# Mutating a nanobody against a Roseimaritima cyclotransferase

A protein surface that mixes charged and nonpolar groups poses an awkward problem. Covering its greasy side chains releases water and favors binding, but covering a charge is costly unless a polar partner replaces that water. The site on our target, gamma-L-glutamyl-butirosin B gamma-glutamyl cyclotransferase from Roseimaritima, is such a surface, with acidic, basic and hydrophobic residues spread mostly over helices and loops.

Target sequence: MNAEWFFVYGTLKCGQCREMCWPATPLQVQTGFVRGSLIDLVDYPGLLPGEDWVRGEIWQIAAPQVTETLRVLDAIEGYQVAGGSDNLYDRRRVEVYRAMEDRQPTVTAYTYWYVAPHPHSATLVPRSPQRDYLEWPTGETS

Starting nanobody (VHH): DVQLVESGGGLVQPGGSLRLSCAASESISRFRHMAWYRQGPGEQRELVAVIFRSGYINYADSVKGRFTISRDNAKNMVYLLMSNLRPEDTAVYYCNRDEKGPWGQGTQVTVSS

Backbone model:
């Protein structure tokens, strides 16, 4: 049976407010980077298409726990297969790089792309002067 | 932006029940989640319960089986039904979407005989 990877970049990351919502203990958690853009929706971020690097985490979930993990994360992210314009996020596969200089991705992971309308309070996350990647929360990392 | 107002707190004996209410100034149906937090005397604010747009719910371990979060999208209300209250549940309770604030005044719950 095959484990699956999930790329998370917001509230589900280690140390963030929804970390405890994962239904299973991961086999491992590592840093990862995807190509995209990041919108700050105040309470949580959204991944958008784009040419920047977005830093997040890849969580490896053992095969027996993948179906339940998909169900729970879909519920958290407001995704339904037949949800159409009602979806907050869409679940898709994404190529994840372990380092920004790598020429080849390391894994393919599930992730959640933001697809709902952008509220007026939303702002694009700017590139930090000290970093070549986007990350949420936008302050200094610990 | 969105105004969130907590109410329903009070003084209650151990084993008692209260229902807290959180009124929103605009539709809550488009929010990813709504949550209750609490802050006891000299403590940091902590998450109590979260309800997601899908209806998925997560509780802090300390309140599982005793507290129930719910929402009424038509009334723009979020509720926290607290049962079997204990002295350690004494706190100011807040509802919010953003863990960092801004925070409202909250509603005081005091559990004491």

All structures and binding outcomes here are predicted by a model rather than measured. Residues are numbered sequentially along each chain, not by an antibody scheme.

The nanobody begins with all three binding loops, CDR1, CDR2 and CDR3, touching the target. Each round mutates the parent sequence, meaning the best nanobody so far, and compares the variant with it.

## Round 1: R53L/D98S

If R53L/D98S is tested, it should come out about level with the parent sequence. In CDR2, R53 donates a hydrogen bond to the backbone of target D86, whereas leucine only grazes target L88. In CDR3, serine removes a negative charge close to target D43 and keeps little contact. A lost bond and a relieved repulsion may cancel. Neither mutation is kept.

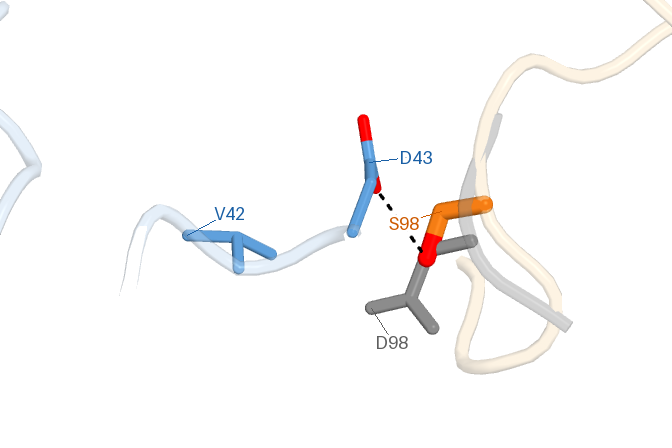
D98S beside target V42 and D43, with the old side chain gray, the new one orange and target residues blue. These views use one predicted model apiece and draw its polar contacts as dashes; the text goes by what most predictions agree on, which may be fewer bonds.

## Round 2: Y56R/D98L

Per the model, Y56R/D98L probably lowers affinity for the target. The parent's Y56, in CDR2, rests against target V72, A75 and I76, a nonpolar helical patch that seems ill suited to arginine. The variant cannot be placed reliably, however, and neither mutation can be blamed alone. Both are dropped.

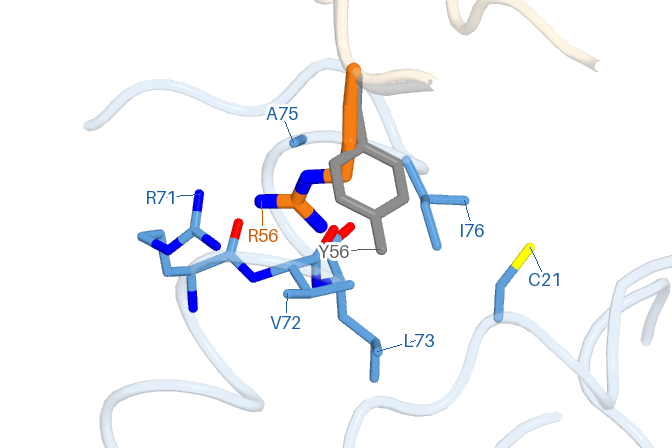
Y56R, laid onto the parent's pose, near target R71, V72, A75 and I76.

## Round 3: S29L/H33P

For the S29L/H33P variant, we'd expect binding to be weaker than the parent's. Within CDR1, S29 has no steady target contact, while H33 lies against target R18 and hydrogen-bonds to it. Proline cannot supply that side-chain bond and may distort the loop, although no dependable pose emerges to confirm this. The parent stays.

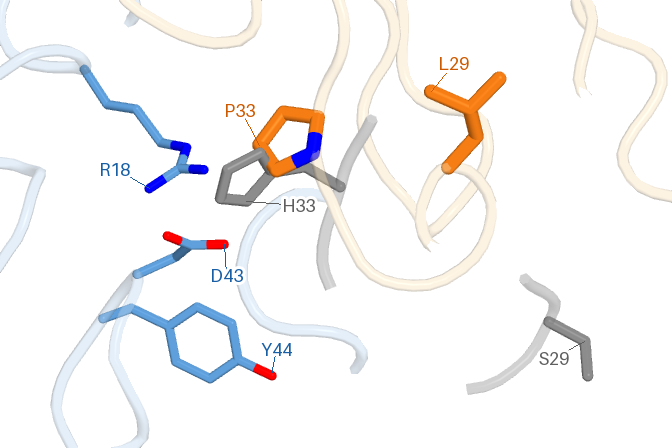
S29L and H33P with target R18, D43 and Y44.

## Round 4: R53L

Between R53L and the parent sequence, the predicted advantage goes to the parent. Leucine cannot hydrogen-bond to the backbone of target D86, and the variant's placement becomes uncertain. Since R53L was tolerated alongside D98S, removing the charge at binder position 98 probably compensated in round 1. A tie can conceal opposing effects.

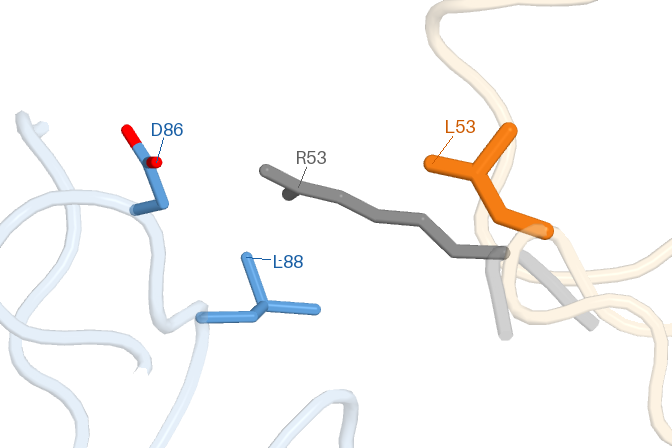
R53L near target D86 and L88.

## Round 5: S54V

The computed affinity of S54V, set against the parent sequence, comes out behind. S54 in CDR2 nestles against target A75 and hydrogen-bonds to its backbone. Valine removes the hydroxyl and adds branched bulk. Either could hurt, and without a trustworthy model of the complex we cannot separate them. Serine stays.

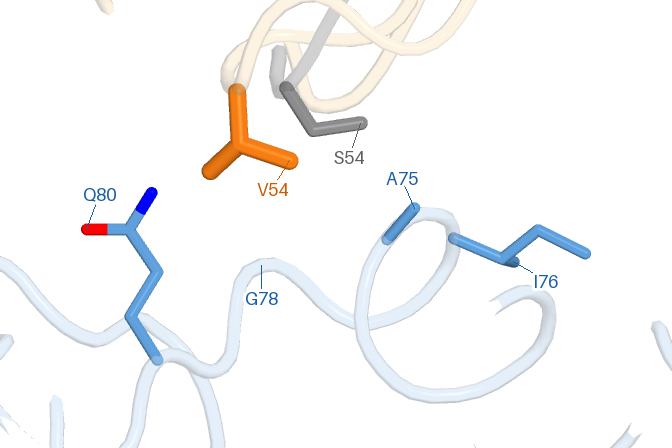
S54V near target A75, I76, G78 and Q80.

## Round 6: R53K/R97V

Put to the test, R53K/R97V is expected to trail the parent sequence. R97 in CDR3 forms a salt bridge with target D43, which valine cannot do. Lysine keeps the charge of R53 but may not reach the backbone of target D86. The binding geometry is unresolved, either change could contribute, and both are discarded.

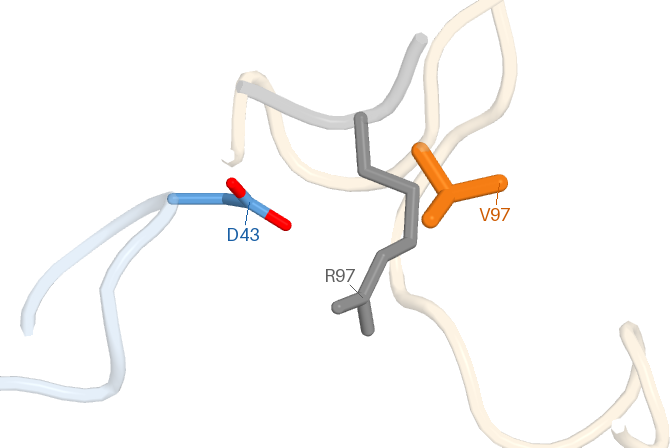
R97V, superimposed on the parent's pose, beside target D43.

## Round 7: S54A

The model suggests that S54A probably reduces affinity, and it finds no convincing arrangement for the complex. Alanine is smaller than serine, so crowding is an unlikely cause. The missing hydrogen bond to the backbone of target A75 would explain both this result and that of valine. The parent is retained.

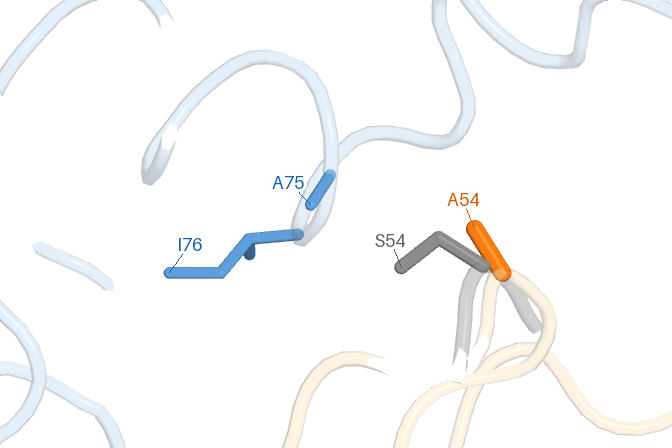
S54A beside target A75 and I76.

## Round 8: E99Q

For E99Q, we'd expect binding roughly on par with the parent's. E99 in CDR3 touches target C17, while glutamine has no steady partner. The contact between binder V50 and target R18 also disappears. These losses seem to cost little here, but with no gain the mutation is left behind.

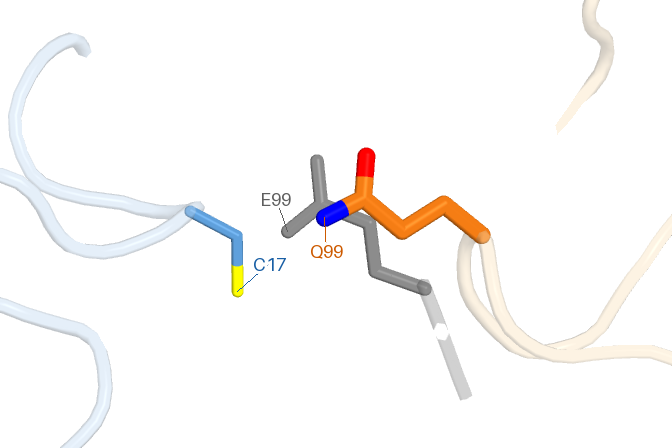
E99Q near target C17.

## Round 9: S54R

S54R versus the parent sequence: modelled binding favors the parent, and the variant has no well-defined pose. Arginine can donate hydrogen bonds, but its long side chain is unlikely to reproduce serine's close approach to the backbone of target A75. Together, the substitutions here suggest a need for a short donor.

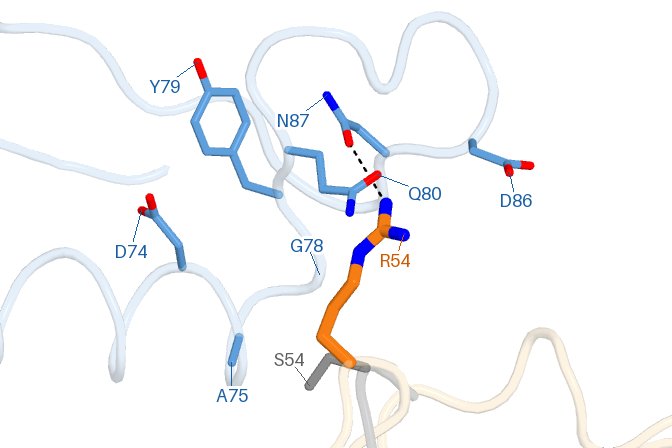
S54R among target D74, A75, Q80 and D86.

## Round 10: R32K/D98N

The predicted affinity of R32K/D98N comes out ahead of the parent's. In CDR1, lysine gives up arginine's hydrogen bond to target T11 but preserves the salt bridge to target E77 and the contacts with target Y44 and L88. It also settles against target E77 and Y89, while binder R53 gains contact with target L88.

N98 replaces a like-charge encounter with a hydrogen bond to target D43. Changing an acid to its amide removes charge while preserving shape, and a benefit would agree with rounds 1 and 4. Still, neither mutation is tested alone, so the credit stays with the pair. Both enter the parent sequence.

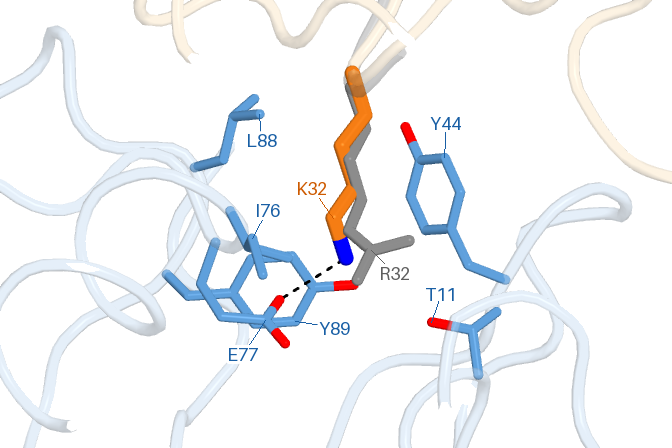
R32K among target T11, Y44, E77, L88 and Y89.

## Round 11: N58F

If N58F is tested, it should bind better than the parent sequence, by the model's prediction. Both side chains at this CDR2 position touch target M20 and C21, but an aromatic ring probably suits those nonpolar, sulfur-containing residues better than an amide does. Elsewhere, binder framework residue Y37 gains a hydrogen bond to target R18, and binder R53 loses its bond to target D86, which thus appears dispensable in this setting. N58F is carried forward.

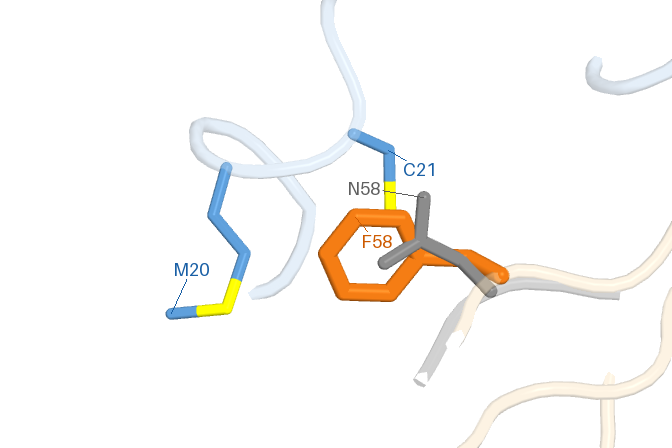
N58F beside target M20 and C21.

## Round 12: V50E/Y56L

Per the model, V50E/Y56L probably lowers affinity sharply. In CDR2, E50 turns valine's contact with target R18 into a salt bridge, but binder Y37 loses its hydrogen bond to that arginine. L56 still meets target A75 and I76 but misses V72. Binder L47 and F58 both leave target M20, with F58 now touching target I76, and binder R53 regains its bond to target D86. The new contacts apparently cannot repay the losses, and the pair is rejected.

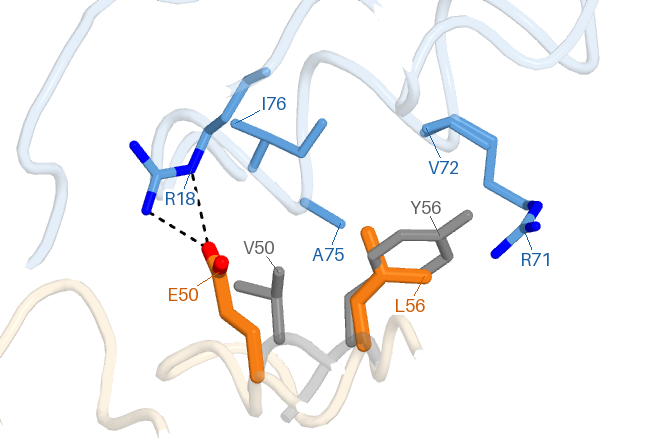
V50E and Y56L with target R18, V72, A75 and I76.

## Round 13: K32L

For K32L, we'd expect weaker binding than the parent's. Leucine retains contact with target Y44 but loses target L88, Y89 and the salt bridge to E77. This position seems to need both a long hydrocarbon stem and a positive tip, which lysine and arginine share. K32 stays.

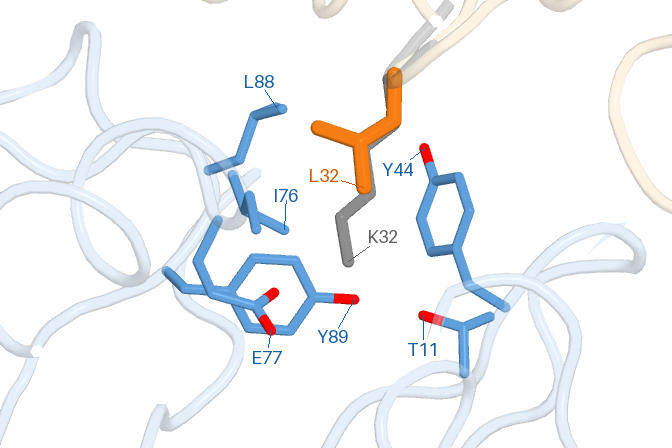
K32L among target Y44, E77, L88 and Y89.

## Round 14: V50E/E99I

V50E/E99I versus the parent sequence: a large predicted advantage to the parent. I99 touches target C17 as glutamate does, and binder H33 gains contact with target Y44. Once again, E50 pairs with target R18 while binder Y37 loses its bond there. The repetition casts suspicion on V50E, perhaps because a carboxylate is costly to bury, but neither variant isolates it.

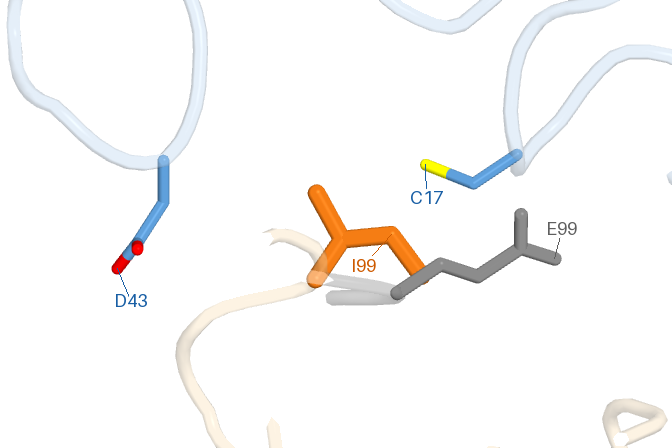
E99I near target C17 and D43.

## Round 15: Y56N

The modelled affinity of Y56N, set against the parent sequence, comes out far behind, and no reliable complex is found. Asparagine is short and polar, so it probably cannot cover target V72, A75 and I76 as the tyrosine ring does. This single mutation shows that position 56 matters to the prediction in its own right. Tyrosine stays.

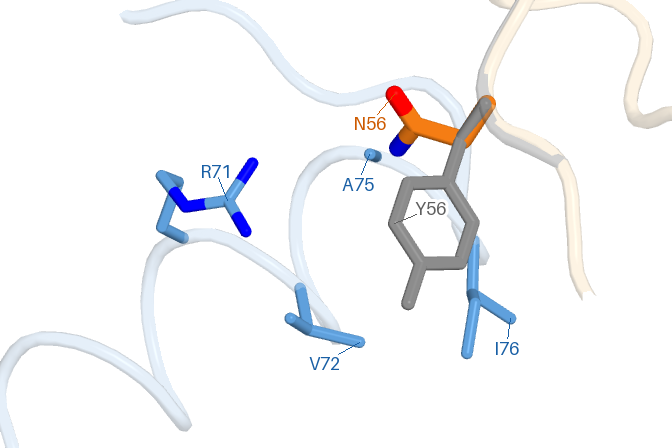
Y56N, overlaid on the parent's pose, near target R71, V72, A75 and I76.

## Round 16: F52L/Y56D

If tested, F52L/Y56D is expected to fall far behind the parent sequence. F52 in CDR2 spans target R18, C21 and I76. The variant removes that ring and also swaps Y56 for a charge facing the nonpolar patch. Its pose is too uncertain to interpret, and since replacing Y56 alone can be so damaging, the cost of F52L is unknown. Neither is adopted.

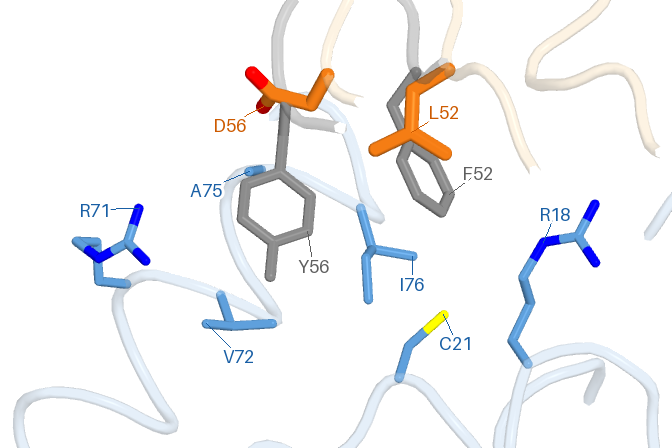
F52L and Y56D with target R18, C21, V72, A75 and I76.

## Round 17: H33D

According to the model, H33D probably boosts affinity for the target. Histidine's hydrogen bond and packing against target R18 give way to a salt bridge. E50 pairs with the same arginine in variants that fare badly, so placement seems to matter: D33 supplies the countercharge while binder V50 and Y37 keep their contacts. H33D joins the parent sequence.

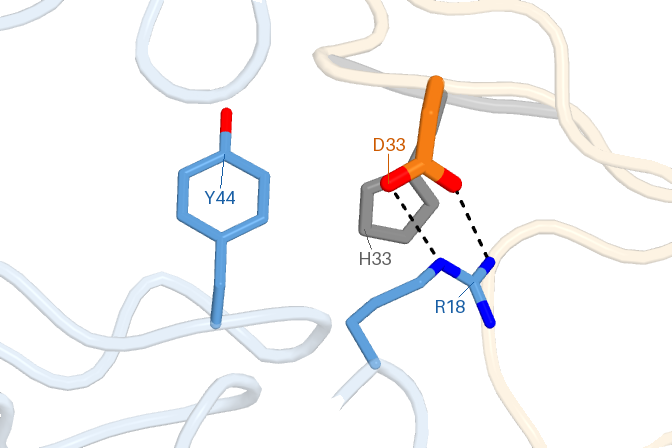
H33D beside target R18 and Y44.

## Round 18: M34V/K100R

For M34V/K100R, we'd expect binding to be stronger than the parent's. In CDR3, K100 has no steady partner, whereas arginine lies against target W136, and its flat, charged end is chemically well suited to an aromatic ring. Position 34 in CDR1 makes no consistent target contact before or after. The new contact is a plausible cause, though an indirect effect of M34V cannot be excluded. Both are kept.

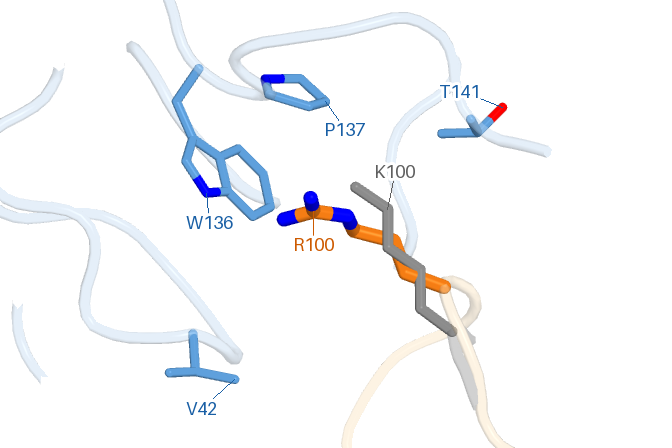
K100R near target V42, W136, P137 and T141.

## The resulting design: R32K/H33D/M34V/N58F/D98N/K100R

The best design overall is predicted to bind far better than the starting nanobody, and its interface is modelled with confidence.

Final sequence: DVQLVESGGGLVQPGGSLRLSCAASESISRFKDVAWYRQGPGEQRELVAVIFRSGYIFYADSVKGRFTISRDNAKNMVYLLMSNLRPEDTAVYYCNRNERGPWGQGTQVTVSS

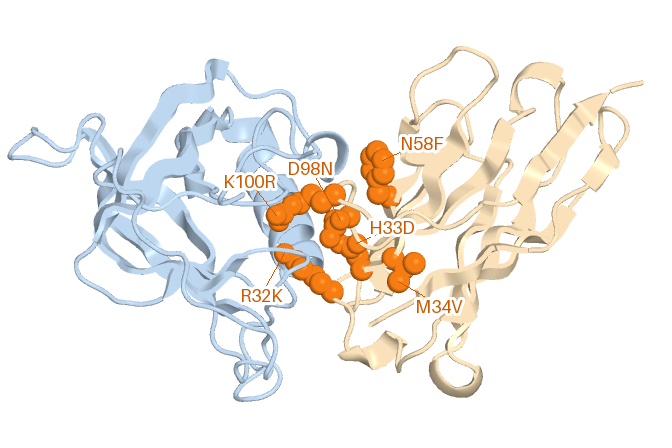
The whole final complex, with the target pale blue, the nanobody pale orange and side chains that differ from the start as orange spheres.

## What this target wants from a binder

The predictions favor aromatic side chains in CDR2 over the target's nonpolar surface. Binder Y56 covers target V72, A75 and I76, binder F52 spans target R18, C21 and I76, and binder F58 covers target M20 and C21. Beside them, the small hydroxyl-bearing S54 reaches the backbone of target A75.

Around this core, they favor well-placed partners for the target's charges. Binder K32 offers a long, positive side chain to target E77. Target R18 receives an acid from binder D33, a hydrogen bond from Y37 and nonpolar contact from V50. Target D43 pairs with the binder's positive R97 and neutral N98. Binder R100 extends the interface to target W136, while position 99 appears less demanding, accepting glutamine.

The predictions argue against small polar or charged residues at binder position 56, replacing S54, and leucine at 32. Less certainly, because the evidence comes from paired mutations, they disfavor an acid at 50 or 98, proline at 33 and loss of the positive charge at 97. A new salt bridge appears most useful when the neighboring hydrogen bonds and nonpolar contacts survive it.